Scientist: The target is an NrdH-like glutaredoxin: MLYEPLMTVYTKPADAVPVCQQCNATKRKLDQLQKDGKLAMYVSIDVTDPANAHVLEMLEARGVRQTPYVIVTQEKGGEGTTELDAWGGYIPDKLVEWAR

The starting antibody Fv, numbered sequentially along each chain, is: VH: QVQLQQSDAELVKPGASVKISCKASGYTFTDYEMHWAKQKPEQGLEWIGYIDPDDGKTKYNEKFKGKATLTADKSSSTAYMQLNSLTSEDSAVYFCKRQGPRHWGQGTTLTVSS VL: DIQMTQSPASLSVSVGETVTITCRASENIHIFLAWYQQKQGKSPQLLVYAAYGLADGVPSRFSGSGSGTQYSLKINSLQSEDFGSYYCQHKWKGPSTFGGGTRLEIK

Computed backbone of the complex, before any changes:
């Protein structure tokens, strides 16, 4: 079965104060995987942007206290989108697992 | 190299039925739903329904229940849409679209004229 | 089923202007929304996935945004090749319905 899973990364921007080192590491790893042809797509969402207030509410409802937070989803057409995995922090083994 | 090749344009009389095909290549046909959409020249896209080629499960937009019937043939990697009891309101371009955001067929123009 | 309300239905603008097209969903679609561009006589082509992600080859003057029920596509510094029709489609659950479309025309 071919997956088209999507990694959505809830993150702080690179210039955040204080710096979110794990956010930056996560984005660097994902960019490397894309450069290497191992990952087609991911989405990064800035949790500090006021326009994304609904996202912050969702994360708080999940009890998420840290960035980065990654949710892996898969579109299943008529059944909708399903969550496959989620984690907080920089976990390169999970990034590699879902990249291919 | 994913490709969805639809059957040629159809000119049919009111009251007839037509069966439009969508042949898939470049991926495993049974791994993805096949969706269908209708577009009239001065109107937007309307979702018709989907079929899961693996088990034959379908779901239809209520507007198209009784009008459209979706089937799939695993052995030929081809999805089909049959449209029944045709009227001039059924004249449109019909697209197949693989599950996911990227892959559309080229469209099949249906003209229903007396 | 989730209803998608897209606005404006049509828009006349000049090259170089900035355009914003919006879609409102009847319930929360959690960023699972795609934007498509369609040239006359062609099939739709993906511009944006998951509200924010630019499809491969899409110029950076395009951007998507939104959350909850409100989503936007923005085209900065419009180019002549950007004229055509634009559609949103949700990918959250149930029938993946489309917005009504926006025809973008040269003024």
């Amino acid at each position: 079965m071919l997956y088209e899973p999507l990694m959505t990364v809830y993150t702080k921007p690179a210039d955040a104060v204080p710096v979110c080192q794990q956010c930056n590491a996560t984005k660097r790893k994902l960019d490397q995987l894309q450069k290497d042809g191992k990952l087609a797509m991911y989405v990064s969402i800035d949790v500090t942007d006021p326009a994304n207030a609904h996202v912050l509410e969702m994360l708080e409802a999940r009890g998420v206290r840290q960035t980065p937070y990654v949710i892996v989803t898969q579109e299943k057409g008529g059944e909708g989108t399903t969550e496959l995995d989620a984690w907080g922090g920089y976990i390169p083994d999970k990034l590699v697992e879902w990249a291919r | 190299q994913v490709q969805l090749q639809q059957s040629d344009a159809e000119l049919v009389k009111p009251g007839a039925s037509v069966k439009i095909s969508c042949k898939a290549s470049g991926y495993t046909f049974t791994d993805y739903e096949m969706h269908w959409a209708k577009q009239k020249p001065e109107q937007g896209l309307e979702w018709i329904g989907y079929i899961d080629p693996d088990d034959g499960k379908t779901k239809y937009n209520e507007k198209f229940k009784g009008k459209a019937t979706l089937t799939a043939d695993k052995s030929s990697s081809t999805a089909y849409m049959q449209l029944n009891s045709l009227t001039s309101e059924d004249s449109a371009v019909y697209f197949c679209k693989r599950q996911g955001p990227r892959h559309w067929g080229q469209g099949t123009t249906l003209t229903v004229s007396s | 089923d989730i209803q998608m309300t897209q606005s404006p239905a049509s828009l006349s603008v000049s090259v170089g202007e900035t355009v914003t097209i919006t879609c409102r969903a009847s319930e929360n679609i959690h960023i699972f929304l795609a934007w498509y561009q369609q040239k006359q006589g062609k099939s739709p082509q993906l511009l944006v996935y998951a509200a924010y992600g630019l499809a491969d080859g899409v110029p950076s003057r395009f951007s998507g945004s939104g959350s909850g029920t409100q989503y936007s596509l923005k085209i900065n510094s419009l180019q002549s090749e950007d004229f055509g029709s634009y559609y949103c489609q949700h990918k959250w659950k149930g029938p993946s319905t489309f917005g009504g479309g926006t025809r973008l025309e040269i003024k």

Colleague: All structures and binding effects here are computed rather than measured, and may be mistaken.

Scientist: Would ordering VH Gly100 to Thr with VL Gly53 to Asp give me a better binder?

Colleague: No, a far worse one is predicted. VH Gly100, in CDR-H3, only grazes target Glu4 and Glu75, and VL Gly53, in CDR-L2, grazes target Val43. The mutant cannot be placed reliably, so the cause is unclear, though a carboxylate beside valine could be costly.

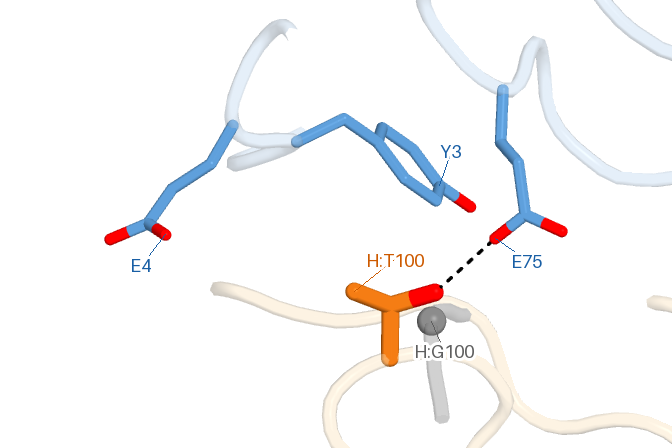
VH Gly100 to Thr near target Tyr3, Glu4 and Glu75, with the old residue gray, the new orange and the target blue. Throughout, dashed lines are the polar contacts of just the one model drawn; the discussion ignores those that don't recur across predictions.

Scientist: Does VH Tyr50 to Phe with VH Lys57 to Thr impair binding?

Colleague: No, predicted binding is left intact. Either ring at this CDR-H2 position rests against target Gly78, suggesting the hydroxyl is dispensable here. Neither residue at VH 57 holds a steady contact. VH Arg98 loses its salt bridge to target Glu4, perhaps offset by VH Lys59 hydrogen bonding to the target's Gly78 backbone. The starting design stays.

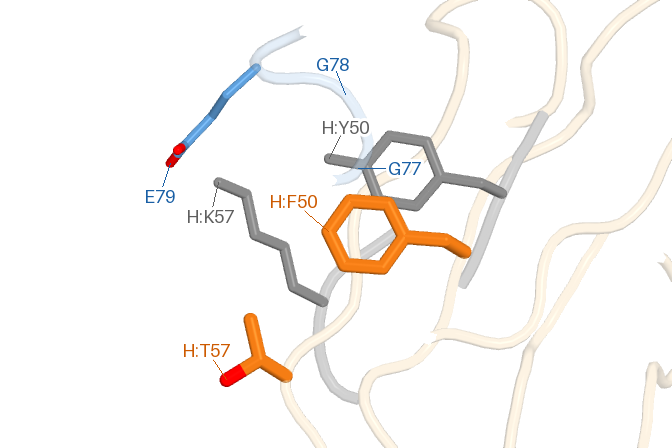
VH Tyr50 to Phe and Lys57 to Thr, with target Gly77, Gly78 and Glu79.

Scientist: Could VL Lys91 to Val with VL Gly94 to His tighten the hold?

Colleague: No, the modelled hold stays similar, so neither CDR-L3 change is kept. Valine gives up lysine's salt bridge to target Glu75 but still touches that residue and adds a backbone-to-backbone hydrogen bond with target Thr81. Histidine, like glycine, only skims the target loop around Gly78.

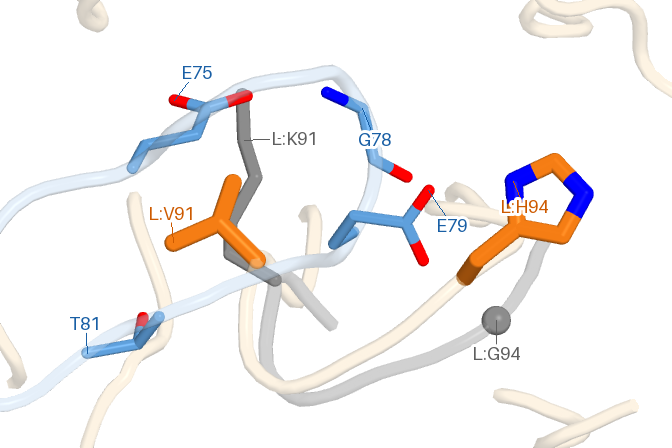
VL Lys91 to Val and Gly94 to His, with target Glu75, Gly78, Glu79 and Thr81.

Scientist: How do VH Asp31 to Gly and VH Gln99 to Arg affect the favourability of binding?

Colleague: It goes down in the prediction. VH Asp31, in CDR-H1, only brushes target Met1 and Leu2, while VH Gln99 hydrogen bonds to the target's Glu75 backbone. Arginine may fit poorly there, but the mutant's position is too uncertain to tell.

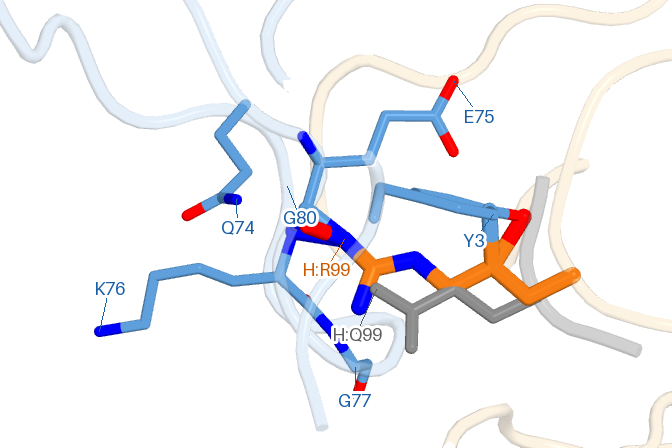
VH Gln99 to Arg, with target Tyr3, Glu75, Lys76 and Gly77.

Scientist: Would VH Gln99 to Ile with VL Tyr52 to Arg be a better binder to order?

Colleague: Yes, it is predicted to be better, and becomes the best design so far. Isoleucine trades glutamine's hydrogen bond for close contact with target Tyr3, Glu75 and Lys76, plausibly burying their nonpolar portions. In CDR-L2, arginine lies against target Val43, whereas tyrosine touched target Ile45 and hydrogen bonded to Asn52. VL Phe32 and Ala50 also gain contact with target Leu6. Either change could be responsible.

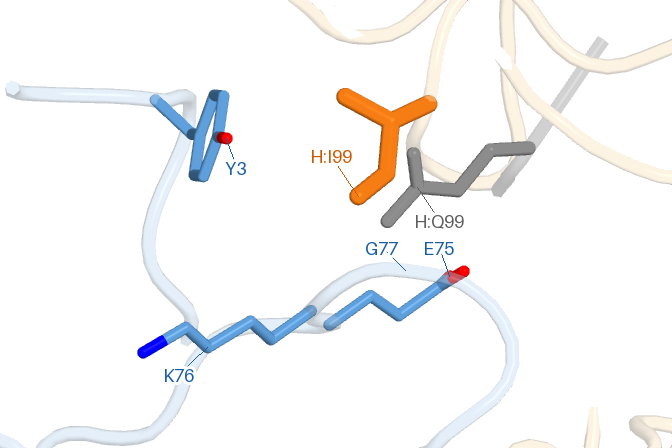
VH Gln99 to Ile, with target Tyr3, Glu75, Lys76 and Gly77.

Scientist: Is binding impaired by VH Tyr32 to Ser with VL Tyr49 to Ile?

Colleague: Yes, predicted binding is severely impaired. VH Tyr32 leans on target Tyr3, while serine only just reaches target Met1. The framework residue VL Tyr49 covers target Leu6, Met41, Tyr42 and Val43 and hydrogen bonds to the Tyr42 backbone, but isoleucine retains only Met41. Shrinking the rings probably uncovers much of this hydrophobic surface.

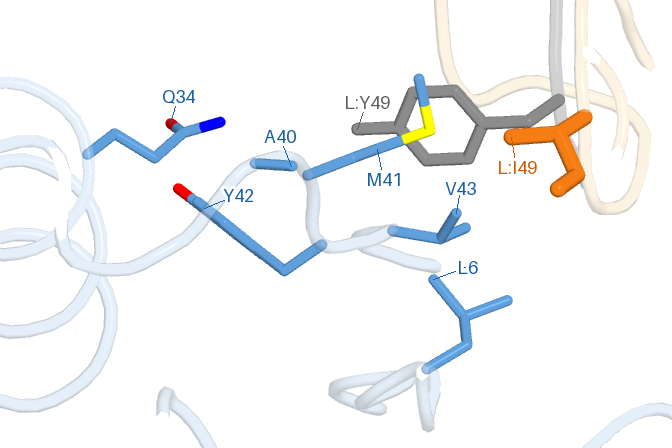
VL Tyr49 to Ile, with target Leu6, Met41, Tyr42 and Val43.

Scientist: Could VH Ile99 to Glu with VL Trp92 to Gln give a tighter hold?

Colleague: No, a much looser hold is expected, and the binder shifts. Glutamate stays by target Tyr3 and reaches Gly77, but loses isoleucine's contacts with target Glu75 and Lys76, possibly repelled by Glu75. VL Gln92 keeps tryptophan's backbone hydrogen bond to target Thr81, so its share of the loss is unclear.

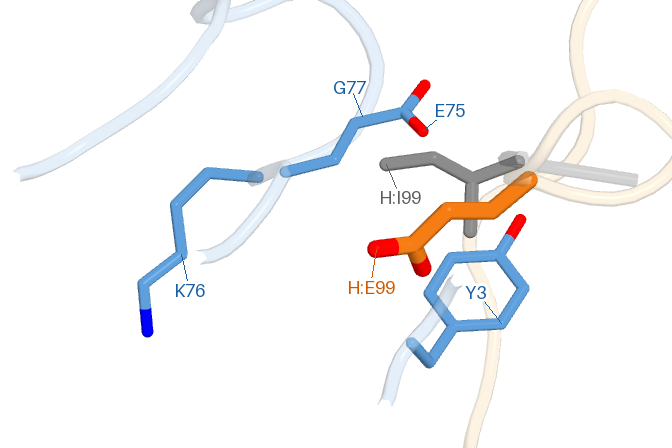
VH Ile99 to Glu, with target Tyr3, Glu75, Lys76 and Gly77, and the old binder laid onto the new pose.

Scientist: What happens to the favourability of binding with VL Phe32 to Tyr and VL Gly94 to Ile?

Colleague: It goes up in the prediction, making this the best design so far. In CDR-L1, tyrosine keeps phenylalanine's contacts with target Leu6, Thr73 and Thr81. Isoleucine exchanges glycine's backbone hydrogen bond to target Glu79 for contact with Gly78. VL Ile31 and Trp92 also settle against target Thr8 and Thr81, respectively, so a snugger overall fit may explain the gain.

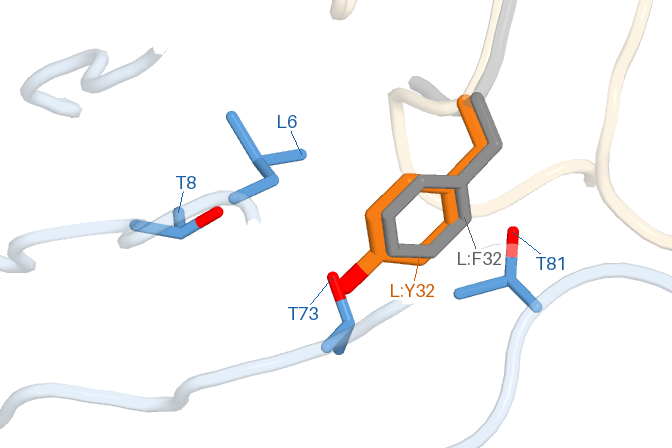
VL Phe32 to Tyr, with target Leu6, Thr8, Thr73 and Thr81.

Scientist: Would I get a better binder by ordering VH Asp31 to Thr with VH Tyr32 to Ile?

Colleague: No, a worse one is predicted. The original CDR-H1 residues touch target Met1 and Tyr3, respectively, but both replacements converge on target Leu2. As with serine at VH 32, losing the aromatic ring may be the cost.

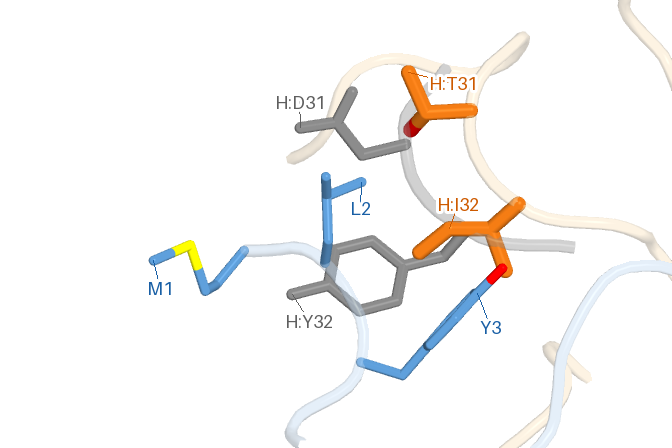
VH Asp31 to Thr and Tyr32 to Ile, with target Met1, Leu2 and Tyr3.

Scientist: Does VH Ile99 to Asn with VL Ile31 to Ser harm binding?

Colleague: Yes, heavily, according to the prediction. VH Ile99 sits against target Tyr3, Glu75 and Lys76, and VL Ile31 against target Thr8 and Ile45. No dependable binding position emerges for the mutant, but these polar replacements would probably bury less nonpolar surface.

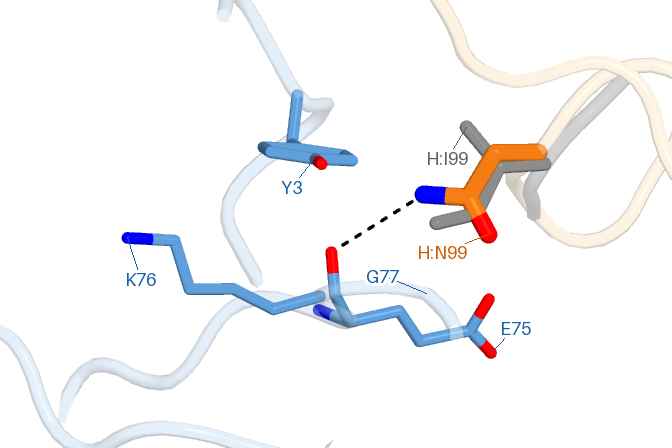
VH Ile99 to Asn, with target Tyr3, Glu75, Lys76 and Gly77.

Scientist: Might VL Tyr32 to Trp with VL Ile94 to Asp strengthen the hold?

Colleague: No, the computed hold is far looser, and the mutant has no trustworthy placement. Tryptophan may be too bulky for tyrosine's place against target Leu6, Thr73 and Thr81. Alternatively, replacing the isoleucine that touches target Gly78 may bring a negative charge too near target Glu79.

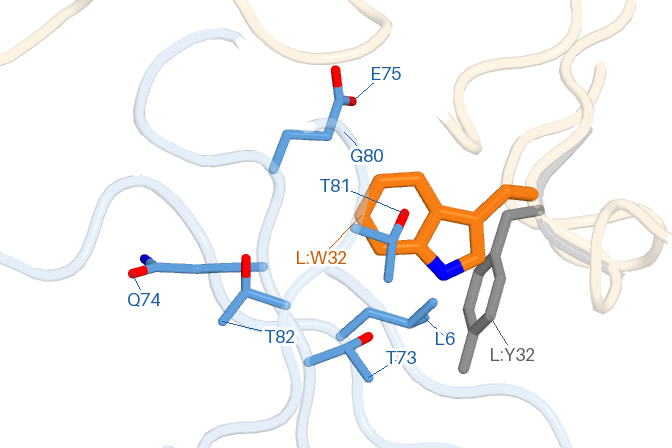
VL Tyr32 to Trp, laid onto the earlier design's pose, with target Leu6, Thr73, Glu75 and Thr81.

Scientist: How is the thermodynamic favourability affected by VH Tyr50 to Arg with VL Arg52 to Lys?

Colleague: It is predicted to fall sharply. VH Tyr50 spans target Gly77 and Gly78, whereas arginine touches only Gly77. Glycines leave the backbone exposed, which may suit a flat ring. VL Lys52 keeps target Val43 and hydrogen bonds to the Ser44 backbone, but loses arginine's contact with Ile45.

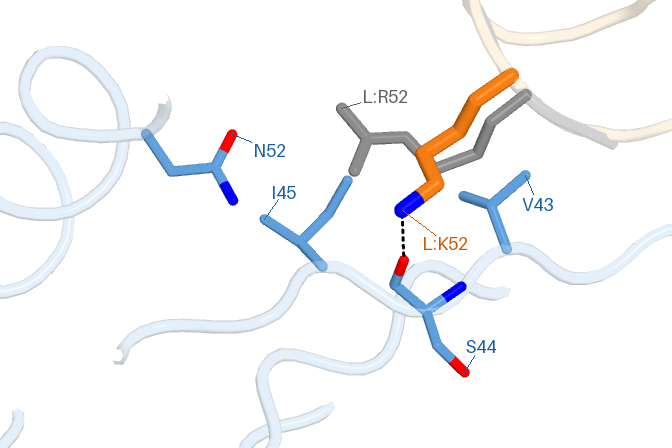
VL Arg52 to Lys, with target Val43, Ser44, Ile45 and Asn52.

Scientist: Would ordering VH Glu33 to Arg with VH Tyr50 to Phe improve on my binder?

Colleague: No, it is predicted to be far worse, with no reliable placement. VH Glu33 hydrogen bonds to the target's Gly77 backbone, beside VH Tyr50 on the same target loop. Phenylalanine was tolerated in an earlier design, so I suspect the arginine, which reverses the charge and cannot accept a hydrogen bond as glutamate does.

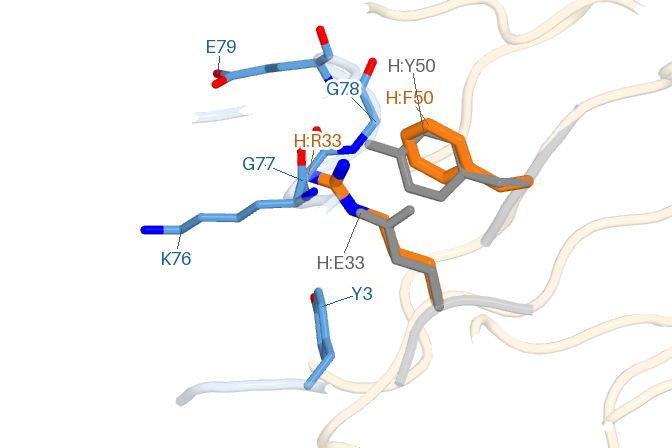
VH Glu33 to Arg and Tyr50 to Phe, laid onto the earlier design's pose, with target Tyr3, Gly77 and Gly78.

Scientist: Does VH Tyr50 to Arg with VH Ile99 to Leu impair binding?

Colleague: Yes, modelled binding is impaired. Arginine again loses target Gly78, and leucine keeps target Tyr3 and Glu75 but not Lys76. VL Lys91 also loses a backbone hydrogen bond to target Thr81. Both mutants carrying VH Arg50 fare poorly, which casts suspicion on it without clearing leucine.

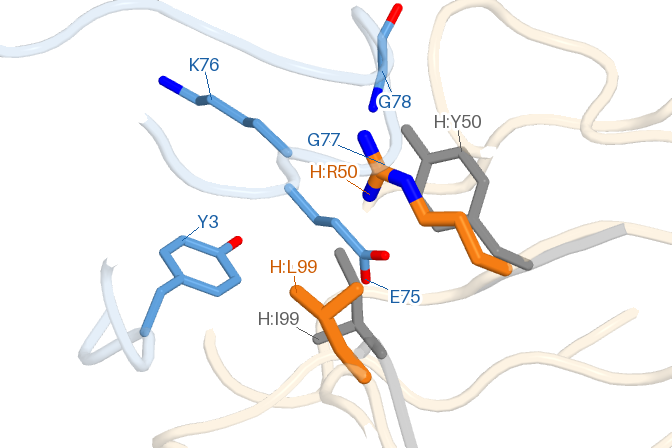
VH Tyr50 to Arg and Ile99 to Leu, with target Tyr3, Glu75, Lys76, Gly77 and Gly78.

Scientist: Could VH Gly100 to Tyr with VH Pro101 to Leu tighten the hold?

Colleague: Yes, a tighter hold is predicted, and both changes are kept. Where glycine merely grazed target Glu75, tyrosine nestles against target Tyr3, Glu4 and Met41 and hydrogen bonds to the Glu4 and Glu75 backbones. Leucine loses proline's contact with target Met41 and makes no steady one itself. The contacts point to tyrosine filling unused space, though leucine could influence the loop's shape.

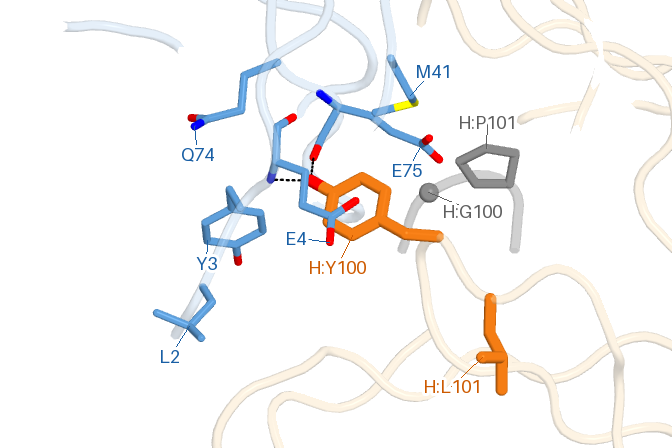
VH Gly100 to Tyr and Pro101 to Leu, with target Tyr3, Glu4, Met41 and Glu75.

Scientist: Which design comes out best overall?

Colleague: That one, with a confidently modelled interface and far better predicted binding than the start. It carries VH Ile99, Tyr100 and Leu101, and VL Tyr32, Arg52 and Ile94: VH: QVQLQQSDAELVKPGASVKISCKASGYTFTDYEMHWAKQKPEQGLEWIGYIDPDDGKTKYNEKFKGKATLTADKSSSTAYMQLNSLTSEDSAVYFCKRIYLRHWGQGTTLTVSS VL: DIQMTQSPASLSVSVGETVTITCRASENIHIYLAWYQQKQGKSPQLLVYAARGLADGVPSRFSGSGSGTQYSLKINSLQSEDFGSYYCQHKWKIPSTFGGGTRLEIK

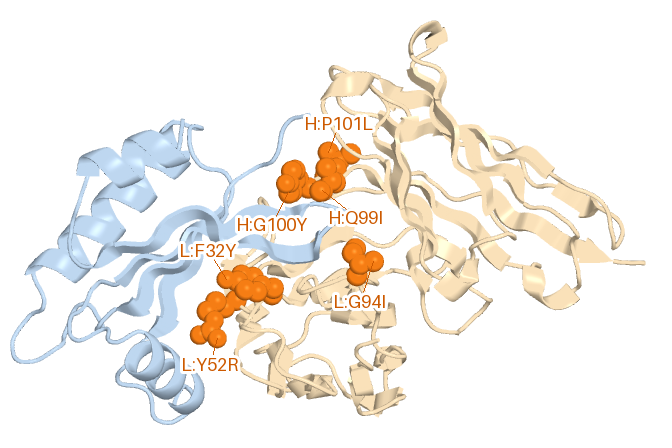
The final complex, target pale blue and binder pale orange, with side chains that differ from the start as orange spheres.

Scientist: What does this target want from a binder?

Colleague: The predictions favor rings and nonpolar contacts, supported by hydrogen bonds to the target's backbone. On the target strands bearing Leu6, Thr8, Met41, Val43 and Ile45, they favor VL Tyr49, Ile31 and the long Arg52. Around target Thr73 and Thr81, they favor VL Tyr32, with VL 91 and 92 making backbone bonds.

Between the target's N-terminus and Glu75, they favor hydrophobic VH Ile99 and aromatic VH Tyr100, with VH Tyr32 nearby. The target's Gly77 to Glu79 loop suits a ring at VH 50, the acceptor VH Glu33 and nonpolar VL Ile94.

Since changes came in pairs, individual blame is tentative. Still, the predictions argue against shrinking VH Tyr32 or VL Tyr49, enlarging VL 32 to tryptophan, putting arginine at VH 33 or 50, placing charged or small polar residues at VH 99, and adding aspartate at VL 53 or 94.